The target was an AsnC family transcriptional regulator from Rhodobacterales.

Target sequence: MLKDIDARILRIYQSDPDIQMAQLASKAGTTPAVLSRRLARLRQNGQIVAKEAIINWRILGYKVEVSLRITLDKTHHSAFDNFMTEARKIEEVIEIQTFLGKVDVRLLLIAKDMDDYQKVYRERILRLPHLLEIEPLMHIARVQNKEVLPI

Starting minibinder sequence: NRRRRRRRRRRRQELKELLQQYYRFLEFNVKENGPIASPRQKRLLKEAKRALKTGDYEDFFSKLNF

In silico complex, binder last:
Amino acid sequence: MLKDIDARILRIYQSDPDIQMAQLASKAGTTPAVLSRRLARLRQNGQIVAKEAIINWRILGYKVEVSLRITLDKTHHSAFDNFMTEARKIEEVIEIQTFLGKVDVRLLLIAKDMDDYQKVYRERILRLPHLLEIEPLMHIARVQNKEVLPI
Amino acid sequence: NRRRRRRRRRRRQELKELLQQYYRFLEFNVKENGPIASPRQKRLLKEAKRALKTGDYEDFFSKLNF
């Protein structure tokens, strides 16, 4: 259960991660010393994982975005682990998600254009182990990308 | 009237271009996947090809997610 002060800290921090600590402490209704200890604990316990820039790769020339919905041949005991080990090596794969259901894995792949996508697909994706079925989904729009906690 | 018709013509051209891109995408993936291609992708490839021939672009996209 997240304490009220930690919720206030996270609410402010997630909307302005470059905020100075004195300002954050003031807005959260606490002191810099208390804030410092609370932030250290939040990082240590994993509630704050990282601080990342969001870069618009489409403007930077990555015009193709594809979700690959993959069903693995799980008759091999190590199928999932073998697949993940190799999938993590593919630089153009920027997200990997796993599911309970018919689809086992989703890969988010970016490429500069269709020719680049085809090369990555042929040379990297099709070489992944234990593939049973792939359904590539071409993205046409990103309607909302909101990574903000409702706190 | 003239402005409304121009907007309809522009939207139709945009849908045609999107369908051409999508058809190229489907054709490549179905061919390269062979036996691991999803049945839905194979169906969509046939439907996209037909829509490009008949000009029914909007109809194709209205049915895509149902």

All structures and binding outcomes here were predicted from modelled interfaces rather than measured.

The first variant carried Pro39Lys in the binder's second helix, where the proline had only grazed target Glu133. Predicted affinity was essentially unchanged. The lysine made the same marginal contact, suggesting that an opposite charge gained little without closer engagement. The starting design remained the parent, the best design so far and the basis for the next variant.

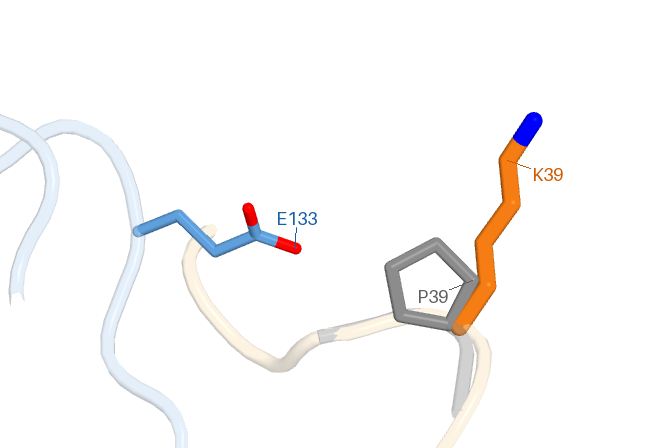
Pro39Lys is shown beside target Glu133, with the old side chain in gray, the new one in orange and the target in blue. Here and below, any dashes link polar atoms that lie close in one sampled model; a bond that most other predictions lack is treated as absent in the text.

The second variant combined Asn29Met in the binder's first helix with Gln41Thr in its second. Asn29 had hydrogen-bonded to target Tyr117 and rested against both that ring and Pro136, while Gln41 had contacted target Glu135 and Pro136 and hydrogen-bonded to the proline's backbone. The pair was predicted to boost binding and was carried forward. Met29 lay against target Tyr117, Tyr121 and Pro136, and Thr41 retained only Pro136. Elsewhere, binder Ser38 gained a backbone hydrogen bond with target Ile134, and binder Phe25 lost target Leu137. A flexible, nonpolar methionine among these rings may have outweighed the lost hydrogen bonds, although neither mutation was tested alone.

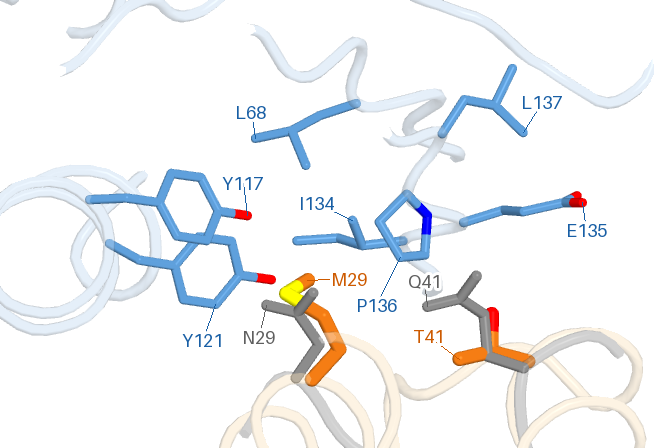
Asn29Met and Gln41Thr are shown with target residues including Tyr117, Tyr121, Glu135 and Pro136.

Pro35Ala, Ser38Arg and Pro39Gln altered the binder's interhelical loop and the start of its second helix. The prolines had brushed target Leu132 and Glu133, respectively, and Ser38 had lain against target Glu133 and Glu135 while bonding to Ile134. Predicted affinity fell, and the parent was retained. Arg38 formed a salt bridge with target Glu135, but the backbone bond disappeared, and neither Ala35 nor Gln39 held a steady contact. Removing two conformationally restricted prolines may have loosened this segment more than the new charge pair could offset.

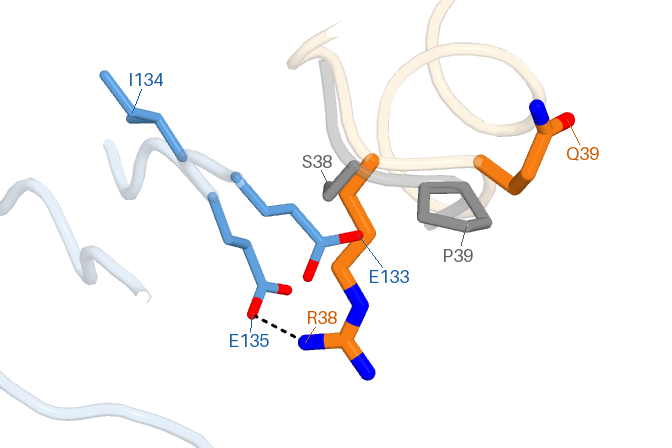
Ser38Arg and Pro39Gln are shown with target Glu133, Ile134 and Glu135.

Gln21Tyr replaced a first-helix glutamine that, in the parent, had scarcely reached target Met138. This single mutation was predicted to boost binding, and the variant became the parent. Tyr21 settled against target Met114 and Met138, probably because a broad aromatic ring covered the methionines better than a polar amide could. Binder Arg24 also recovered two interactions seen in the starting design, a contact with target Met114 and a salt bridge with Asp115.

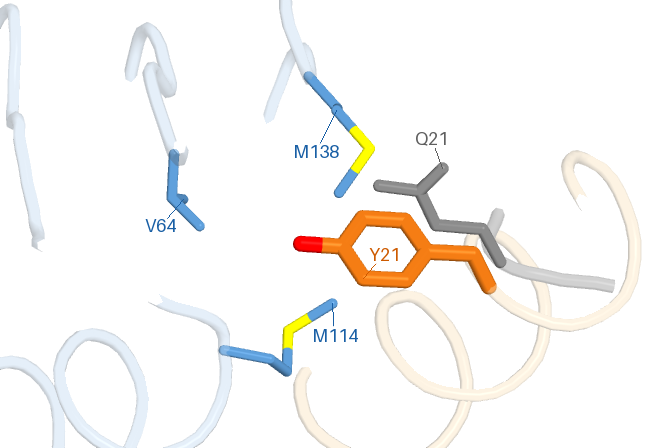
Gln21Tyr is shown with target Val64, Met114 and Met138.

The next variant paired Phe28Tyr in the first helix with Ser38Glu in the loop. Phe28 had rested on target Tyr117, Gln118 and Tyr121, and Ser38 on target Glu133 and Glu135. Predicted affinity fell sharply, so neither mutation was kept. Tyr28 preserved the ring's contacts and hydrogen-bonded to the backbone of target Gln118. Glu38 made a backbone bond with target Ile134 but brought its negative charge close to both glutamates. Binder Glu32 and Arg40 also lost their packing against target Arg122 and Glu135, respectively. Charge repulsion was a plausible cause, though a cost from the added hydroxyl could not be excluded.

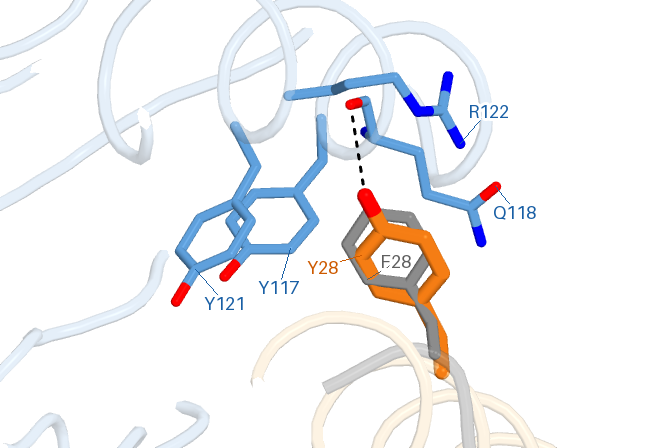
Phe28Tyr is shown with target Tyr117, Gln118, Tyr121 and Arg122.

Phe28Gln, Met29Leu and Ser38Lys changed the same two binder positions along with the methionine that had touched target Tyr117, Tyr121 and Pro136. Together they were predicted to diminish binding greatly and were discarded. The binder could not be placed reliably on the target, leaving no new contacts to interpret. Loss of the aromatic ring beside the target's tyrosines was one possible explanation.

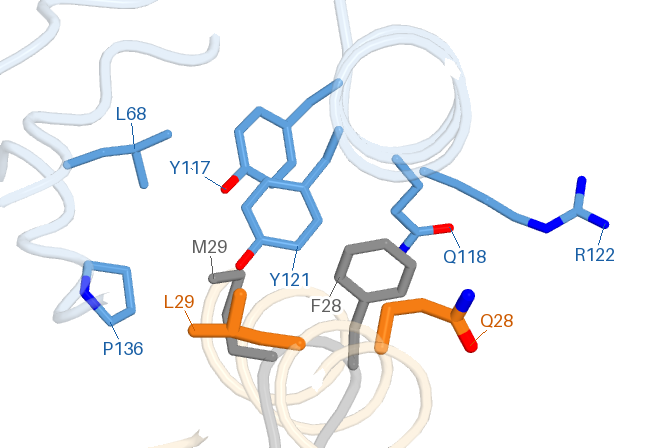
Phe28Gln and Met29Leu are shown with target residues including Tyr117, Gln118, Tyr121 and Pro136.

Glu32Ala and Asn33Ser, at the end of the first helix, were introduced with Ala37Ile in the loop. Glu32 had formed a salt bridge with target Arg122, Asn33 had leaned on and hydrogen-bonded to target Tyr121, and Ala37 had skimmed target Glu133 and Ile134. Predicted affinity rose, and all three mutations entered the parent. Ala32 now touched target Tyr121, Ser33 preserved the hydrogen bond, and Ile37 reached target Pro136, although binder Arg40 no longer packed against target Glu135. The added nonpolar contacts may have more than repaid the lost salt bridge, since exposed charge pairs often contribute little, but the individual effects could not be separated.

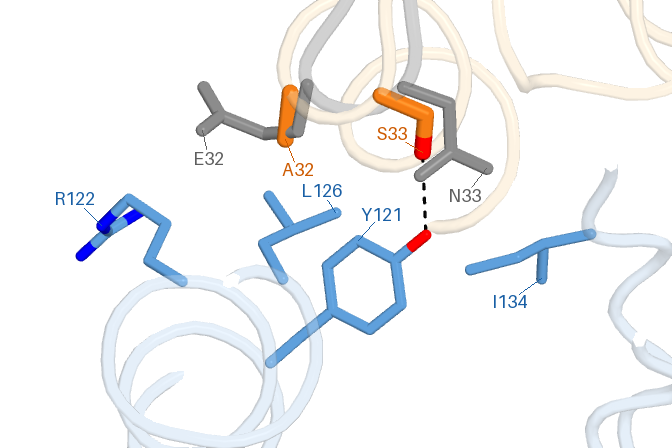
Asn33Ser and Glu32Ala are shown with target Tyr121, Arg122, Leu126 and Ile134.

Phe25Glu, Phe28Ala and Ser33Pro all lay in the binder's first helix. Phe25 had sat among target Val66, Met114, Tyr117, Pro136 and Met138; Phe28 had contacted target Tyr117, Gln118, Tyr121 and Arg122; and Ser33 had bonded to target Tyr121. A large fall in predicted affinity left the parent in place. No dependable bound arrangement emerged. The variant had lost two aromatic rings and gained a proline, which tends to disrupt helices, and any of these changes could have contributed.

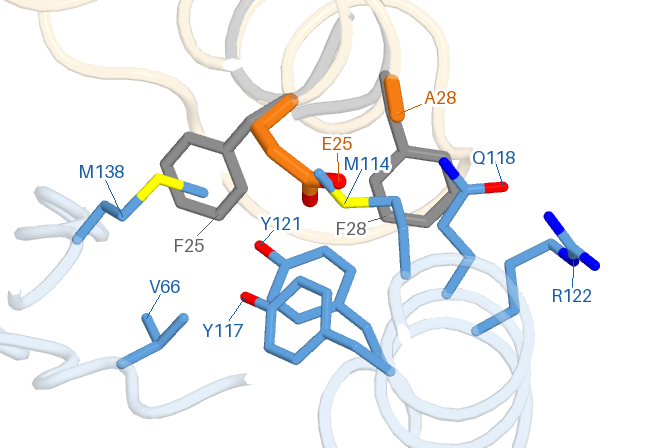
Phe25Glu and Phe28Ala are shown laid onto the parent's pose, with target residues including Val66, Met114, Tyr117 and Tyr121.

Phe25Glu was then made alone, again replacing the ring that had occupied the patch around target Val66 and Met114. It too was predicted to diminish binding severely and was not retained. Of the phenylalanine's partners, Glu25 kept only target Met114. This variant isolated the importance of binder position 25, where a carboxylate presumably neither filled the nonpolar site nor tolerated being shielded from water.

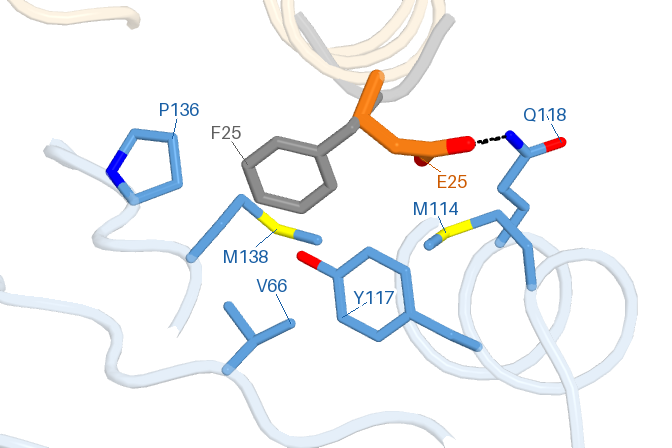
Phe25Glu is shown with target residues including Val66, Met114, Tyr117, Pro136 and Met138.

Phe25Leu placed a different residue in that site, accompanied by Arg40Glu in the second helix, where the arginine had formed a salt bridge with target Glu135. Predicted affinity fell, and the variant was set aside. Leu25 held target Val66, Met114, Tyr117 and Met138 but not Pro136, which binder Ile37 also lost, while binder Met29 gained target Leu68. Glu40 hardly reached target Glu135. Leucine appeared to be a partial substitute for the ring, but the charge reversal could also have accounted for the decline.

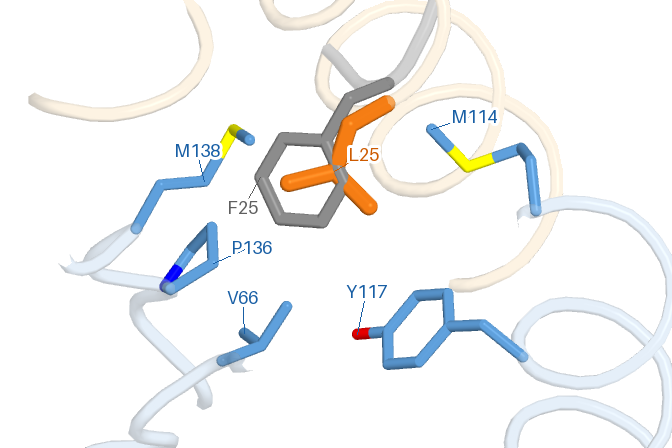
Phe25Leu is shown with target Val66, Met114, Tyr117, Pro136 and Met138.

Phe25Tyr and Arg40His replaced the same nonpolar ring and salt-bridging arginine of the binder. This combination was predicted to diminish binding greatly, and the parent stood. Tyr25 touched target Met114, Tyr117 and Met138 but lost Val66 and Pro136, and His40 offered target Glu135 a hydrogen bond in place of the salt bridge. The site may have had no room for a polar hydroxyl, although the loss of the arginine again confounded the comparison.

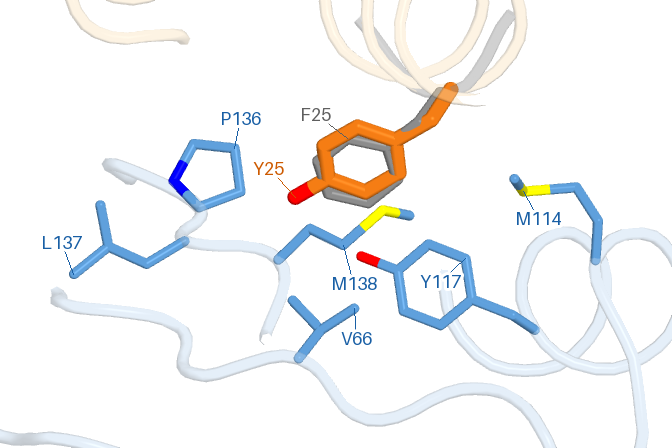
Phe25Tyr is shown with target residues including Val66, Met114, Tyr117, Pro136 and Met138.

Another variant carried Tyr22Arg, Met29Glu and Pro39Leu. In the first helix, Tyr22 had rested on target Met138 and Met29 on target Tyr117, Tyr121 and Pro136, while Pro39 had grazed target Glu133. The mutations were dropped after predicted affinity fell. Each new residue kept its predecessor's partners, and Glu29 added a hydrogen bond to target Tyr117. However, binder Tyr21 lost target Met114, and binder Phe25 exchanged target Val66 and Pro136 for Val64, even as binder Arg40 regained packing against target Glu135. New charges on a largely nonpolar face may have shifted the neighbouring rings.

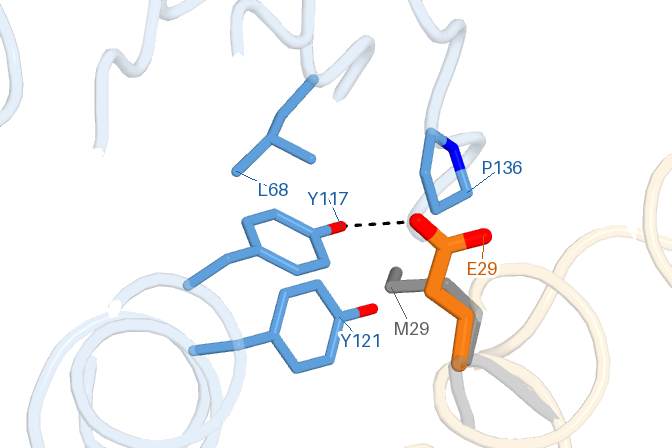
Met29Glu is shown with target Leu68, Tyr117, Tyr121 and Pro136.

Arg6Glu, early in the first helix, and Asp56Glu, in a later loop, changed binder residues that had made no steady contact with the target. Predicted binding stayed about level, and the parent was kept. Neither glutamate engaged the target, which probably explained the indifference. Binder Arg40 again packed against target Glu135, without evident benefit.

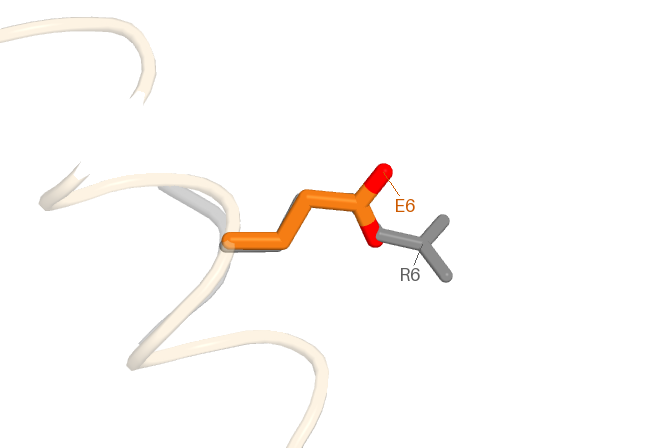
Arg6Glu is shown with no target residue near enough to be drawn.

Ser33Tyr and Pro39Tyr put aromatic rings at both ends of the binder's interhelical loop, where the serine had hydrogen-bonded to target Tyr121 and the proline had brushed target Glu133. Predicted affinity fell steeply, and both mutations were rejected. Tyr33 lay against target Leu126 and lacked the hydrogen bond, Tyr39 remained peripheral, and binder Ile37 lost target Pro136. Bulk at position 33 seemed the likelier cause, as position 39 had earlier tolerated lysine, but this was not tested separately.

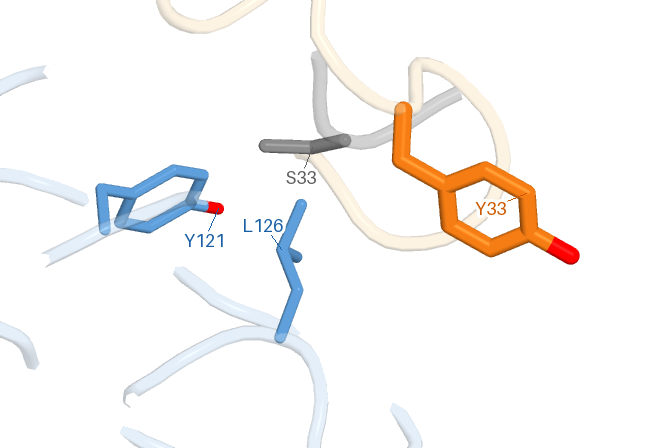
Ser33Tyr is shown with target Tyr121 and Leu126.

Phe28Tyr, Ser33Val and Ile37Phe were next made together. Phe28 had lain along target Tyr117, Gln118, Tyr121 and Arg122, Ser33 had bonded to target Tyr121, and Ile37 had covered target Pro136. The set was predicted to diminish binding severely and was not adopted. Modelling gave no trustworthy placement, so contacts could not explain the result. Valine lacked the serine's hydroxyl, and the two larger side chains may have crowded the interface.

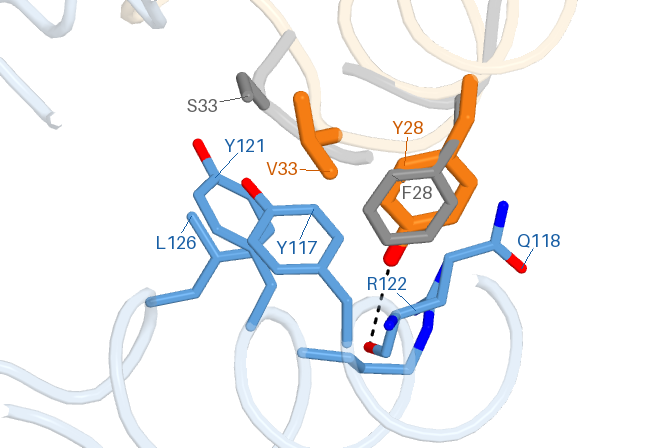
Phe28Tyr and Ser33Val are shown with target Tyr117, Gln118, Tyr121, Arg122 and Leu126.

Lys31Asn changed a first-helix residue that had no lasting contact with the target. There was no appreciable change in predicted affinity, and the lysine was retained. Asn31 likewise found no partner, consistent with a position facing away from the interface.

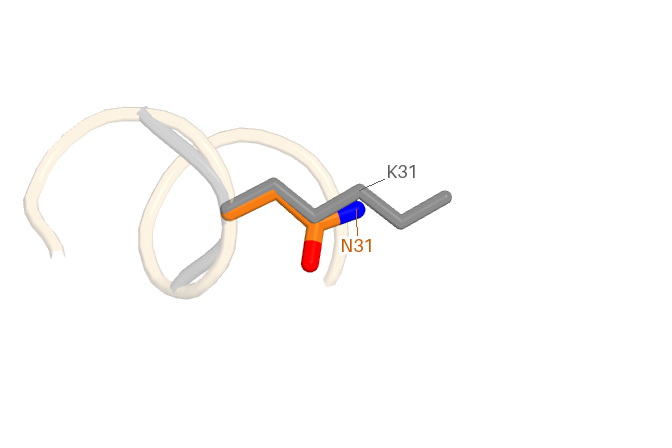
Lys31Asn is shown with no target residue close enough to appear.

Ile36Leu altered a loop residue that had contacted target Leu131, Leu132 and Ile134 and formed a backbone hydrogen bond with Ile134. Predicted affinity held roughly steady, leaving the parent unchanged. Leu36 lost the packing against target Ile134 but kept both leucine contacts and the backbone bond, which apparently sufficed.

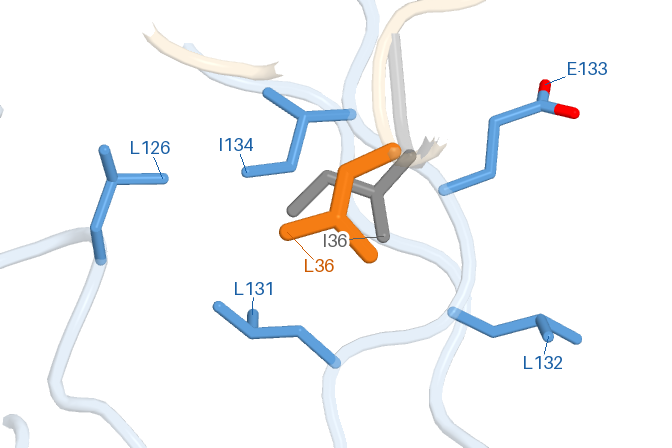
Ile36Leu is shown with target residues including Leu131, Leu132 and Ile134.

The best design overall was therefore the seventh variant, which carried Gln21Tyr, Asn29Met, Glu32Ala, Asn33Ser, Ala37Ile and Gln41Thr. Its interface was modelled with confidence, and its predicted affinity was far above that of the starting design.

Final sequence: NRRRRRRRRRRRQELKELLQYYYRFLEFMVKASGPIISPRTKRLLKEAKRALKTGDYEDFFSKLNF

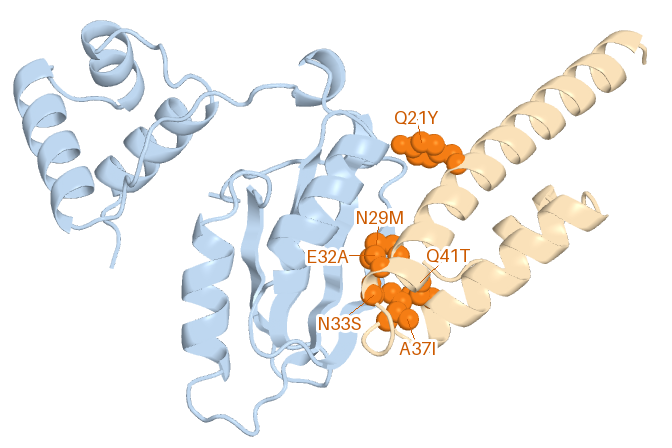
The final complex is shown with the target in pale blue, the binder in pale orange and the side chains that differ from the start as orange spheres.

Taken together, the predictions favored a binder helix presenting a largely nonpolar face to target Met114, Tyr117, Tyr121, Pro136 and Met138. On the binder, this meant phenylalanines at 25 and 28, tyrosines at 21 and 22, methionine at 29 and a small alanine at 32. Single mutations supported Phe25 and Tyr21 directly, whereas the other preferences were inferred from combinations. In the binder's loop, the favored arrangement had isoleucine or leucine at 36, with its backbone bonded to target Ile134, and an aliphatic residue at 37 that joined binder Thr41 against target Pro136. Polar contacts bordered this face: binder Arg24 and Arg40 paired with target Asp115 and Glu135, respectively, and a small serine at 33 hydrogen-bonded to target Tyr121.

The predictions most clearly disfavored a negative charge at binder position 25. With less certainty about the individual causes, they also argued against acidic residues at 29, 38 or 40, tyrosine in place of either phenylalanine, loss of the ring at 28, and tyrosine, valine or proline at 33. Mutations at binder positions 6, 31 and 56, and lysine at 39, made little predicted difference. Each predicted gain came with added nonpolar contact, while several variants that acquired a hydrogen bond or salt bridge still lost predicted affinity.